Client: The site on this archaeal TrkA-N domain-containing protein mixes exposed leucines and valines with acidic side chains. How does a nanobody cover the greasy surface without burying charges that prefer water?

The target is MTKAVIAGADVDGLGDALAAEGVETTRIDTPATADSMDAAGLTDADLFVLTDLNDATAIPLAKELNPDVRVVVYAHDTLPEFAKGQADLAVDPELLGPEVVAEELVG

The starting nanobody is QVQLVESGGGLVQAGGSLRLSCAASGFTDSIDMTAWFRRAPGKEREFVAAITWNLGMRFYTDSVKGRFTISRDHAKNTVSLQMNSLRPEDTAVYYCATEVEFSRFEYWGQGTRVTVSA

Predicted structure:
């Protein structure tokens, strides 16, 4: 079973689309912390979804806590310089809707 | 200098197939995503398909799902679009574009024309 931790408000609905695909989703607020990530089960998660790039430092933190986690950015803003290369996927919600993205993430 | 070169366009009858290629050269940073867009005469450019280089994830617009297949070849630094069961409404100039370091699609090819006759 695919497990995802979703950080931020997720206004474009990727979390709900993942749940519709059968992903076990746990939501956390931003700013995400090592404690909130650990409490959400990030250590055993398959996906970390960040929806608020004001909290882009969560990207390297998630990789530190779980080096195997796939980091997905689903946000309208562009990735800041320090986080480039650490996200596995960054998708513009205006280009690809949440259903298309969720379907491919589980496939 | 950074270049994207499309090839493989042409004239084909409805129901036929074409394979487009997008060759990338001159990139010093990792390419994150390569996508195909198309523009029919008098219309706005629209998204067709995309593939991520790292994870190999593939995305398609609804109208081409099941008919088009996007793929990548790391050795040749190319992305291909296999277009099967072509329809006249697929007639367009097809462009490839790349996203580097998640900066949205800044690099575009010149386009290759696909014409599907009834």
């Amino acid at each position: 079973m695919t497990k995802a931790v979703i950080a931020g408000a997720d206004v474009d609905g990727l979390g709900d689309a993942l749940a519709a695909e059968g992903v076990e989703t746990t939501r956390i607020d931003t700013p995400a912390t090592a404690d909130s990530m650990d409490a959400a089960g990030l250590t055993d998660a398959d996906l970390f979804v960040l929806t608020d790039l004001n909290d882009a430092t969560a990207i390297p933190l998630a990789k530190e806590l779980n080096p195997d986690v796939r980091v997905v950015v689903y946000a309208h803003d562009t990735l800041p310089e320090f986080a480039k290369g650490q996200a596995d996927l960054a998708v513009d919600p205006e280009l690809l809707g949440p259903e298309v993205v969720a379907e491919e993430l589980v496939g | 200098q950074v270049q994207l070169v499309e090839s493989g366009g042409g004239l084909v009858q409805a129901g036929g197939s074409l394979r487009l290629s997008c060759a990338a050269s001159g990139f010093t940073d990792s390419i994150d995503m390569t996508a195909w867009f198309r523009r029919a005469p008098g219309k706005e450019r629209e998204f067709v398909a995309a593939i991520t280089w790292n994870l190999g994830m593939r995305f398609y617009t609804d109208s081409v799902k099941g008919r088009f297949t996007i793929s990548r070849d790391h050795a040749k630094n190319t992305v291909s679009l296999q277009m099967n069961s072509l329809r006249p409404e697929d007639t367009a100039v097809y462009y490839c574009a790349t996203e580097v370091e998640f900066s949205r699609f800044e690099y575009w090819g010149q386009g290759t024309r696909v014409t599907v006759s009834a």

Consultant: Every structure and binding outcome here is computed, with none measured. Numbering is sequential along each chain, not by an antibody scheme. Each trial builds on the best design so far and is compared with it, and only improvements carry forward.

Client: Take p.Met57Arg/p.Phe102Trp/p.Arg104Leu. The binder's Met57 touches target Leu89, Glu104 and Leu105, its Phe102 sits against Leu79, Ala87, Leu89 and Ala90, and its Arg104 forms a salt bridge with Asp92.

Consultant: Predicted binding is reduced, with no reliable pose. Disturbed hydrophobic packing or the lost charge pair could be responsible.

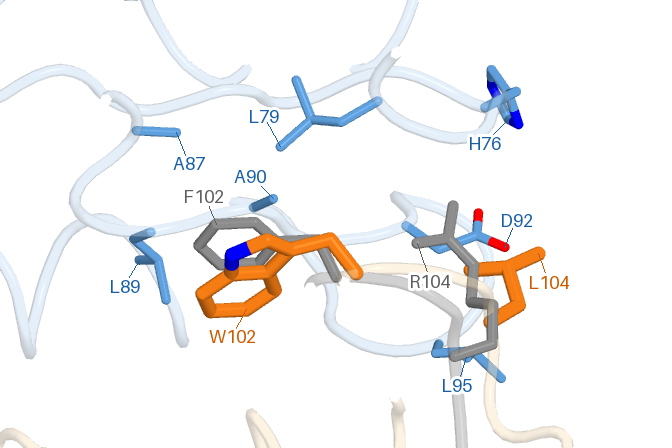
Substitutions p.Phe102Trp/p.Arg104Leu near Leu79, Leu89 and Asp92, with old side chains gray, new ones orange and target residues blue. These views use one predicted model apiece and draw its polar contacts as dashes; the text counts only contacts that most of the models share.

Client: What about p.Phe59Ile in CDR2? The ring rests on target Leu96 and the helical Val100, Val101 and Glu104.

Consultant: It is predicted to impair binding, and placement becomes uncertain. A smaller, branched side chain may not span that patch.

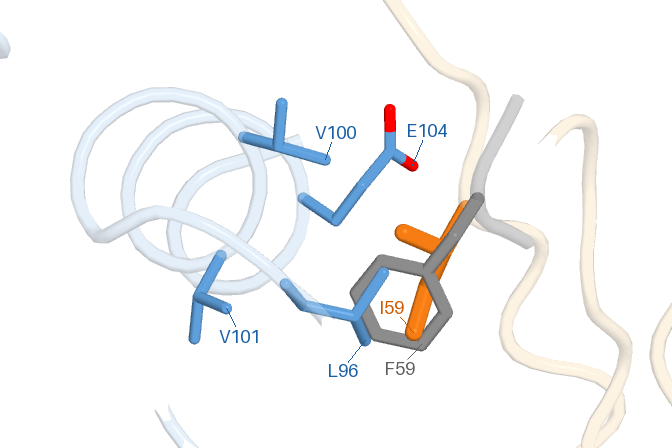
Substitution p.Phe59Ile beside target Leu96, Val100, Val101 and Glu104.

Client: And p.Met33Ile in CDR1, where methionine only grazes target Leu89 and Ala90?

Consultant: This design is predicted to bind more weakly. It has no dependable pose, and such faint contacts do not explain the loss.

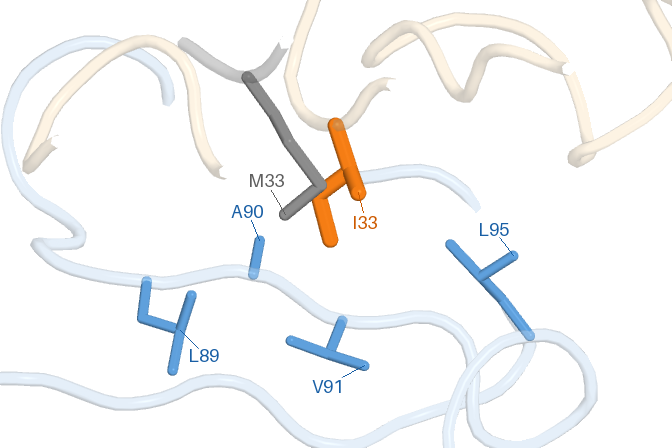
Substitution p.Met33Ile near target Leu89, Ala90, Val91 and Leu95.

Client: In CDR3, p.Glu101Asp/p.Arg104Tyr? The glutamate touches target Lys84 near Glu81. The arginine meets Thr78, Asp92 and the His76 backbone.

Consultant: Predicted binding is essentially unchanged. Aspartate keeps the same neighbours, while tyrosine hydrogen-bonds to the backbone of target Ala75 and Val91, perhaps offsetting the lost salt bridge.

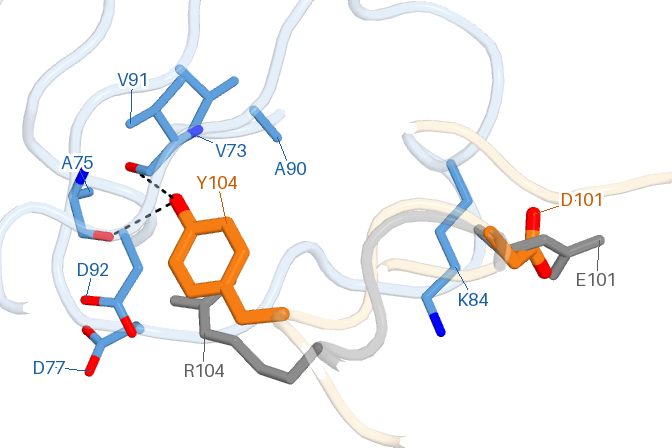
Substitutions p.Glu101Asp/p.Arg104Tyr with target Ala75, Lys84, Val91 and Asp92.

Client: How does p.Arg58Thr/p.Phe105Leu/p.Glu106His fare? The arginine brushes target Glu104, the phenylalanine touches Leu95, and the glutamate has no lasting contact.

Consultant: It is predicted to stabilize the complex and becomes the best design so far. The pose shifts: binder Leu105 makes no steady contact, His106 covers target Leu95 and hydrogen-bonds to Asp92, and binder Met33 reaches target Leu96. Histidine plausibly suits this greasy, acidic border, though its effect is not isolated.

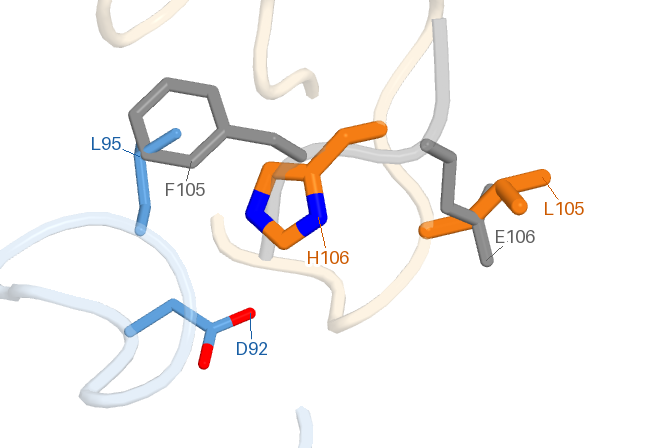
Substitutions p.Phe105Leu/p.Glu106His by target Asp92 and Leu95, with the old binder laid onto the new pose.

Client: Consider p.Phe59Met/p.Arg104Tyr. The phenylalanine's patch now includes target Leu89, and the arginine leans on His76.

Consultant: Predicted binding is greatly reduced, and no clear pose emerges. Tyrosine is tolerated in the earlier trial, so I suspect the missing phenyl ring, although the background differs.

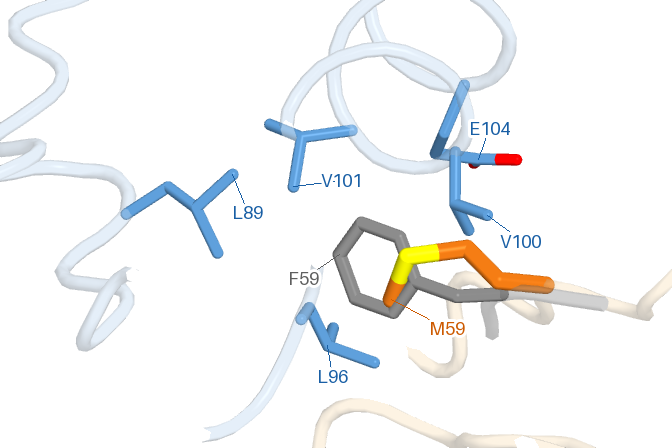
Substitution p.Phe59Met against target Leu89, Leu96 and Val100.

Client: What of p.Phe59Tyr alone, on that same patch?

Consultant: It is predicted to diminish binding sharply, leaving the pose unresolved. The ring remains, so the added hydroxyl probably crowds the site or is buried without a partner.

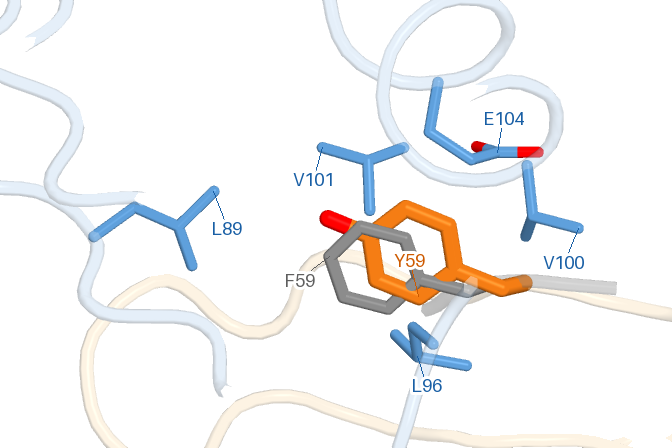
Substitution p.Phe59Tyr among target Leu89, Leu96 and Val101.

Client: And p.Phe59Trp/p.Ser103Lys? Besides that ring, it replaces a serine that skims target Thr78 and Asp92.

Consultant: The pair is predicted to destabilize the complex severely, with no trustworthy pose. Tryptophan may be too bulky, but lysine could contribute.

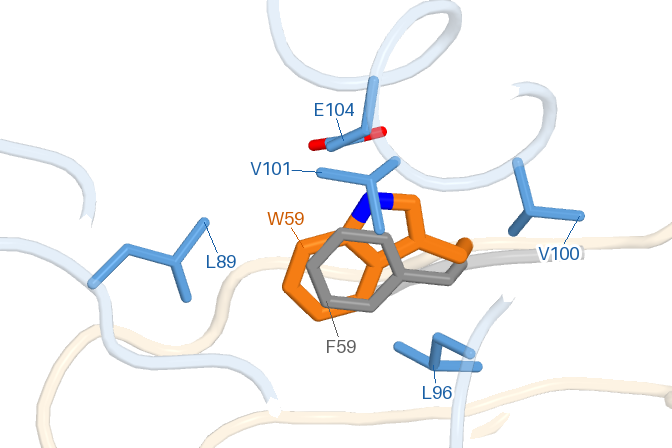
Substitution p.Phe59Trp facing target Leu96, Val100 and Glu104.

Client: What happens with p.Glu99Gln/p.Arg104Pro? The glutamate lies close to target Asp92, and the arginine touches His76.

Consultant: Predicted binding is improved, and both substitutions carry forward. Glutamine hydrogen-bonds to the backbone of target Ala90 and Asp92, while proline nestles against the loop at His76, Asp77 and Thr78. A neutral amide likely relieves repulsion, and proline may stiffen CDR3, but their shares cannot be separated.

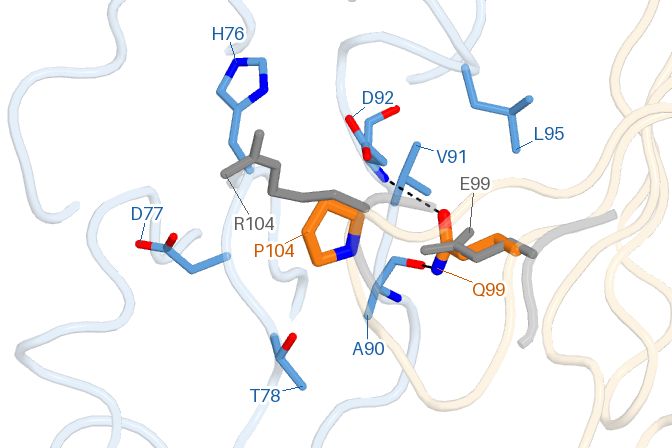
Substitutions p.Glu99Gln/p.Arg104Pro with target His76, Thr78, Ala90 and Asp92.

Client: Then p.Gln99Tyr/p.Ser103Asn/p.Pro104Glu? It replaces those same residues, plus the serine resting on target Thr78.

Consultant: This is predicted to bind far more weakly and cannot be placed reliably. Losing the amide's hydrogen bonds and adding an acid near target Asp77 are both plausible causes.

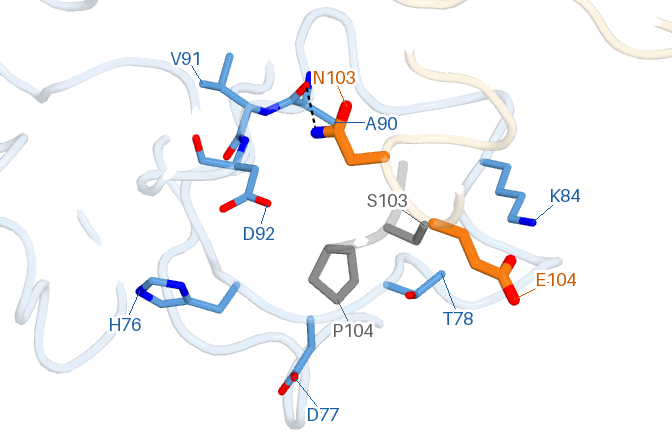
Substitutions p.Ser103Asn/p.Pro104Glu near target His76, Asp77 and Thr78.

Client: What about p.Glu101Asp by itself? The glutamate now forms a salt bridge with target Lys84, close to Glu81.

Consultant: Predicted binding stays about level, so glutamate remains. Aspartate keeps the bridge and avoids Glu81, suggesting that either acid serves.

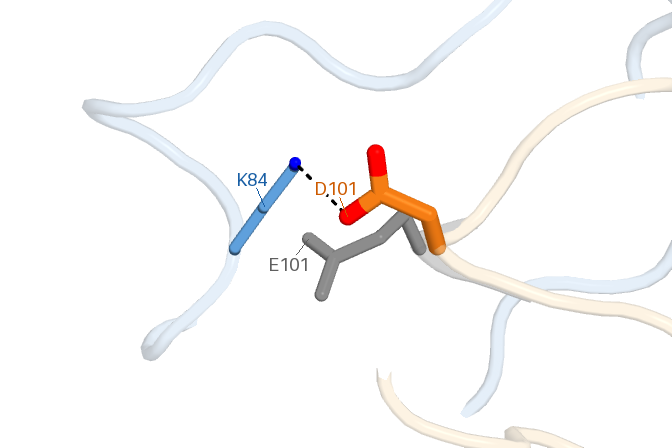
Substitution p.Glu101Asp beside target Lys84.

Client: And p.Thr58Tyr, where threonine hardly reaches target Glu104?

Consultant: It is predicted to impair binding. Tyrosine makes the same marginal contact, so the interface offers no explanation.

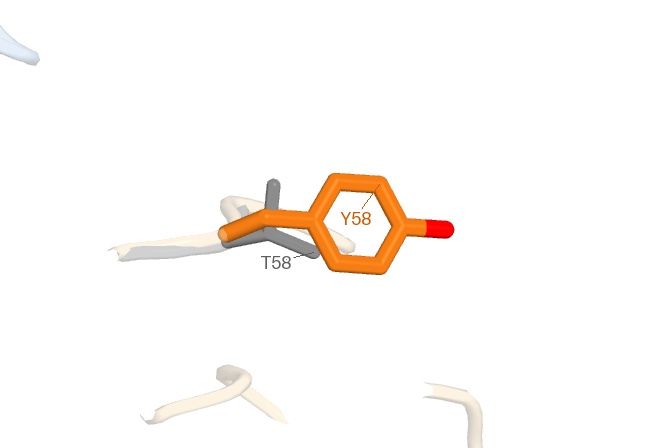
Substitution p.Thr58Tyr, with no target residue close enough to draw.

Client: Also in CDR2, p.Ala50Tyr/p.Leu55Arg/p.Met57His? The alanine touches target Leu96, the leucine grazes Asp88, and the methionine lies on Leu89.

Consultant: Predicted binding falls steeply. Tyrosine and histidine both hydrogen-bond to target Glu104, and arginine stays peripheral, but binder Phe59 loses target Leu89, Leu96 and Val101. The polar bonds apparently cannot repay that lost hydrophobic packing.

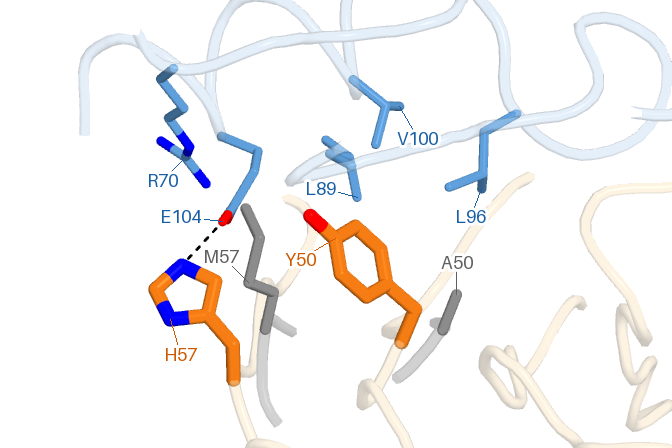
Substitutions p.Ala50Tyr/p.Met57His around target Leu89, Leu96 and Glu104.

Client: How about p.Thr52Leu/p.Gln99Phe? The threonine just reaches target Leu89, and the glutamine bonds to the Ala90 and Asp92 backbone.

Consultant: Together they are predicted to diminish binding greatly, with no convincing pose. Phenylalanine cannot replace the amide's hydrogen bonds, which may account for it, though leucine could also interfere.

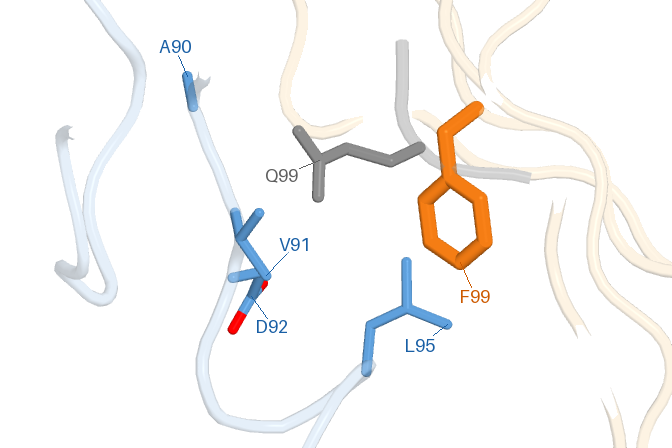
Substitution p.Gln99Phe by target Ala90, Val91 and Asp92.

Client: And p.Pro104Lys, where proline meets target His76, Asp77 and Thr78?

Consultant: Predicted binding is much the same, so proline stays. Lysine touches His76 and Asp77 and hydrogen-bonds to the target's Ala75 backbone, so proline's rigidity seems dispensable.

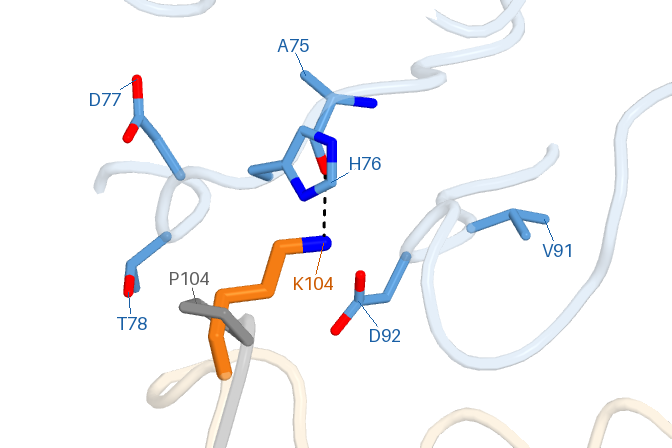
Substitution p.Pro104Lys alongside target Ala75, His76 and Asp77.

Client: What does p.Met57Asp/p.Phe59Asp/p.Ser103Arg do? The old residues cover target Leu89, the patch around Leu96, and Thr78, respectively.

Consultant: It is predicted to destabilize the complex badly, and the pose is undefined. Carboxylates probably fit poorly on a greasy surface beside target Glu104. The arginine's part is unknown.

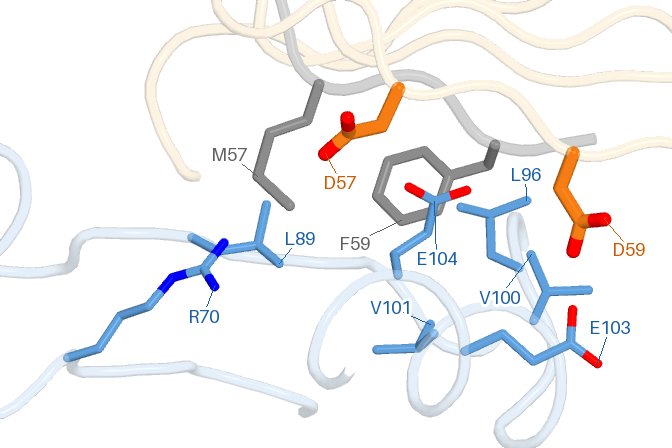
Substitutions p.Met57Asp/p.Phe59Asp facing target Leu89, Leu96 and Glu104.

Client: What about p.Met33Ile on the present background? The methionine now contacts target Leu95 and Leu96.

Consultant: Here it is predicted to boost binding, and it is kept. Isoleucine fits against target Val91 and Leu95. The same substitution is unfavorable in the starting design, so the shifted pose or altered CDR3 presumably creates a place for its branched shape.

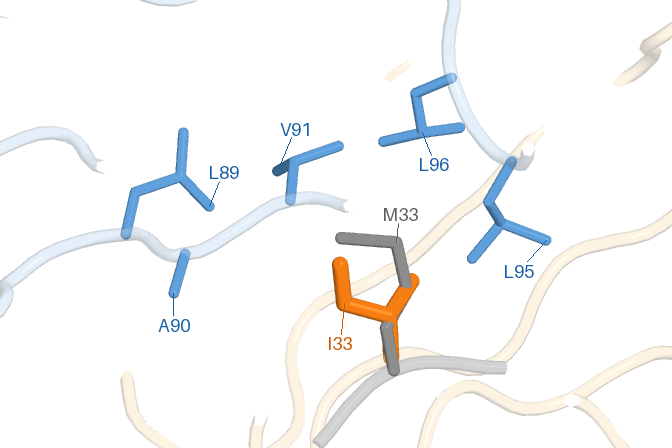
Substitution p.Met33Ile with target Val91, Leu95 and Leu96.

Client: Which design is best overall?

Consultant: The one carrying p.Met33Ile/p.Arg58Thr/p.Glu99Gln/p.Arg104Pro/p.Phe105Leu/p.Glu106His. It has a confidently modelled interface and is predicted to bind far more tightly than the start.

Its sequence is QVQLVESGGGLVQAGGSLRLSCAASGFTDSIDITAWFRRAPGKEREFVAAITWNLGMTFYTDSVKGRFTISRDHAKNTVSLQMNSLRPEDTAVYYCATQVEFSPLHYWGQGTRVTVSA

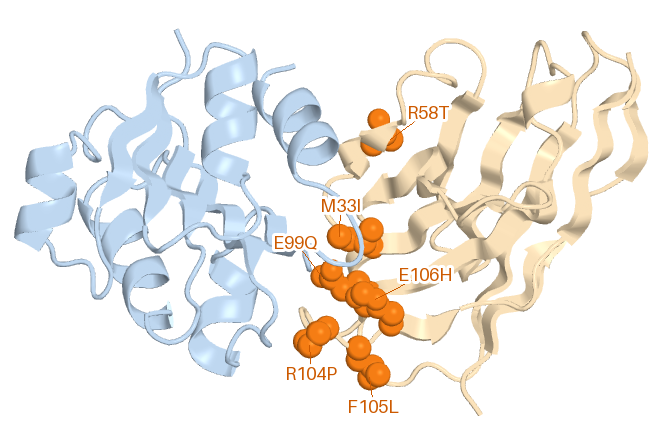
The whole final complex, with the target pale blue, the binder pale orange and side chains that differ from the start as orange spheres.

Client: So what does this target want from a binder?

Consultant: The predictions favor close-fitting hydrophobic cover. Binder Phe59 spans target Leu89, Leu96, Val100 and Val101, and every design replacing it fares worse. Binder Phe47, Ala50 and Met57 share that patch, while Phe37 and, in the final pose, Ile33 cover target Leu95.

Around target Asp92, they favor hydrogen-bonding side chains without negative charge, as in binder Gln99 and His106. Elsewhere, binder Phe102 lies on target Leu79 and Ala90, either acid at binder position 101 pairs with target Lys84, and binder Lys65 pairs with target Glu103. Binder position 104 accepts proline or lysine.

With less certainty, because these substitutions come in groups, the predictions argue against aromatics at binder position 99, bulk at 50, charged or polar residues at 57, and new acids facing the target's own.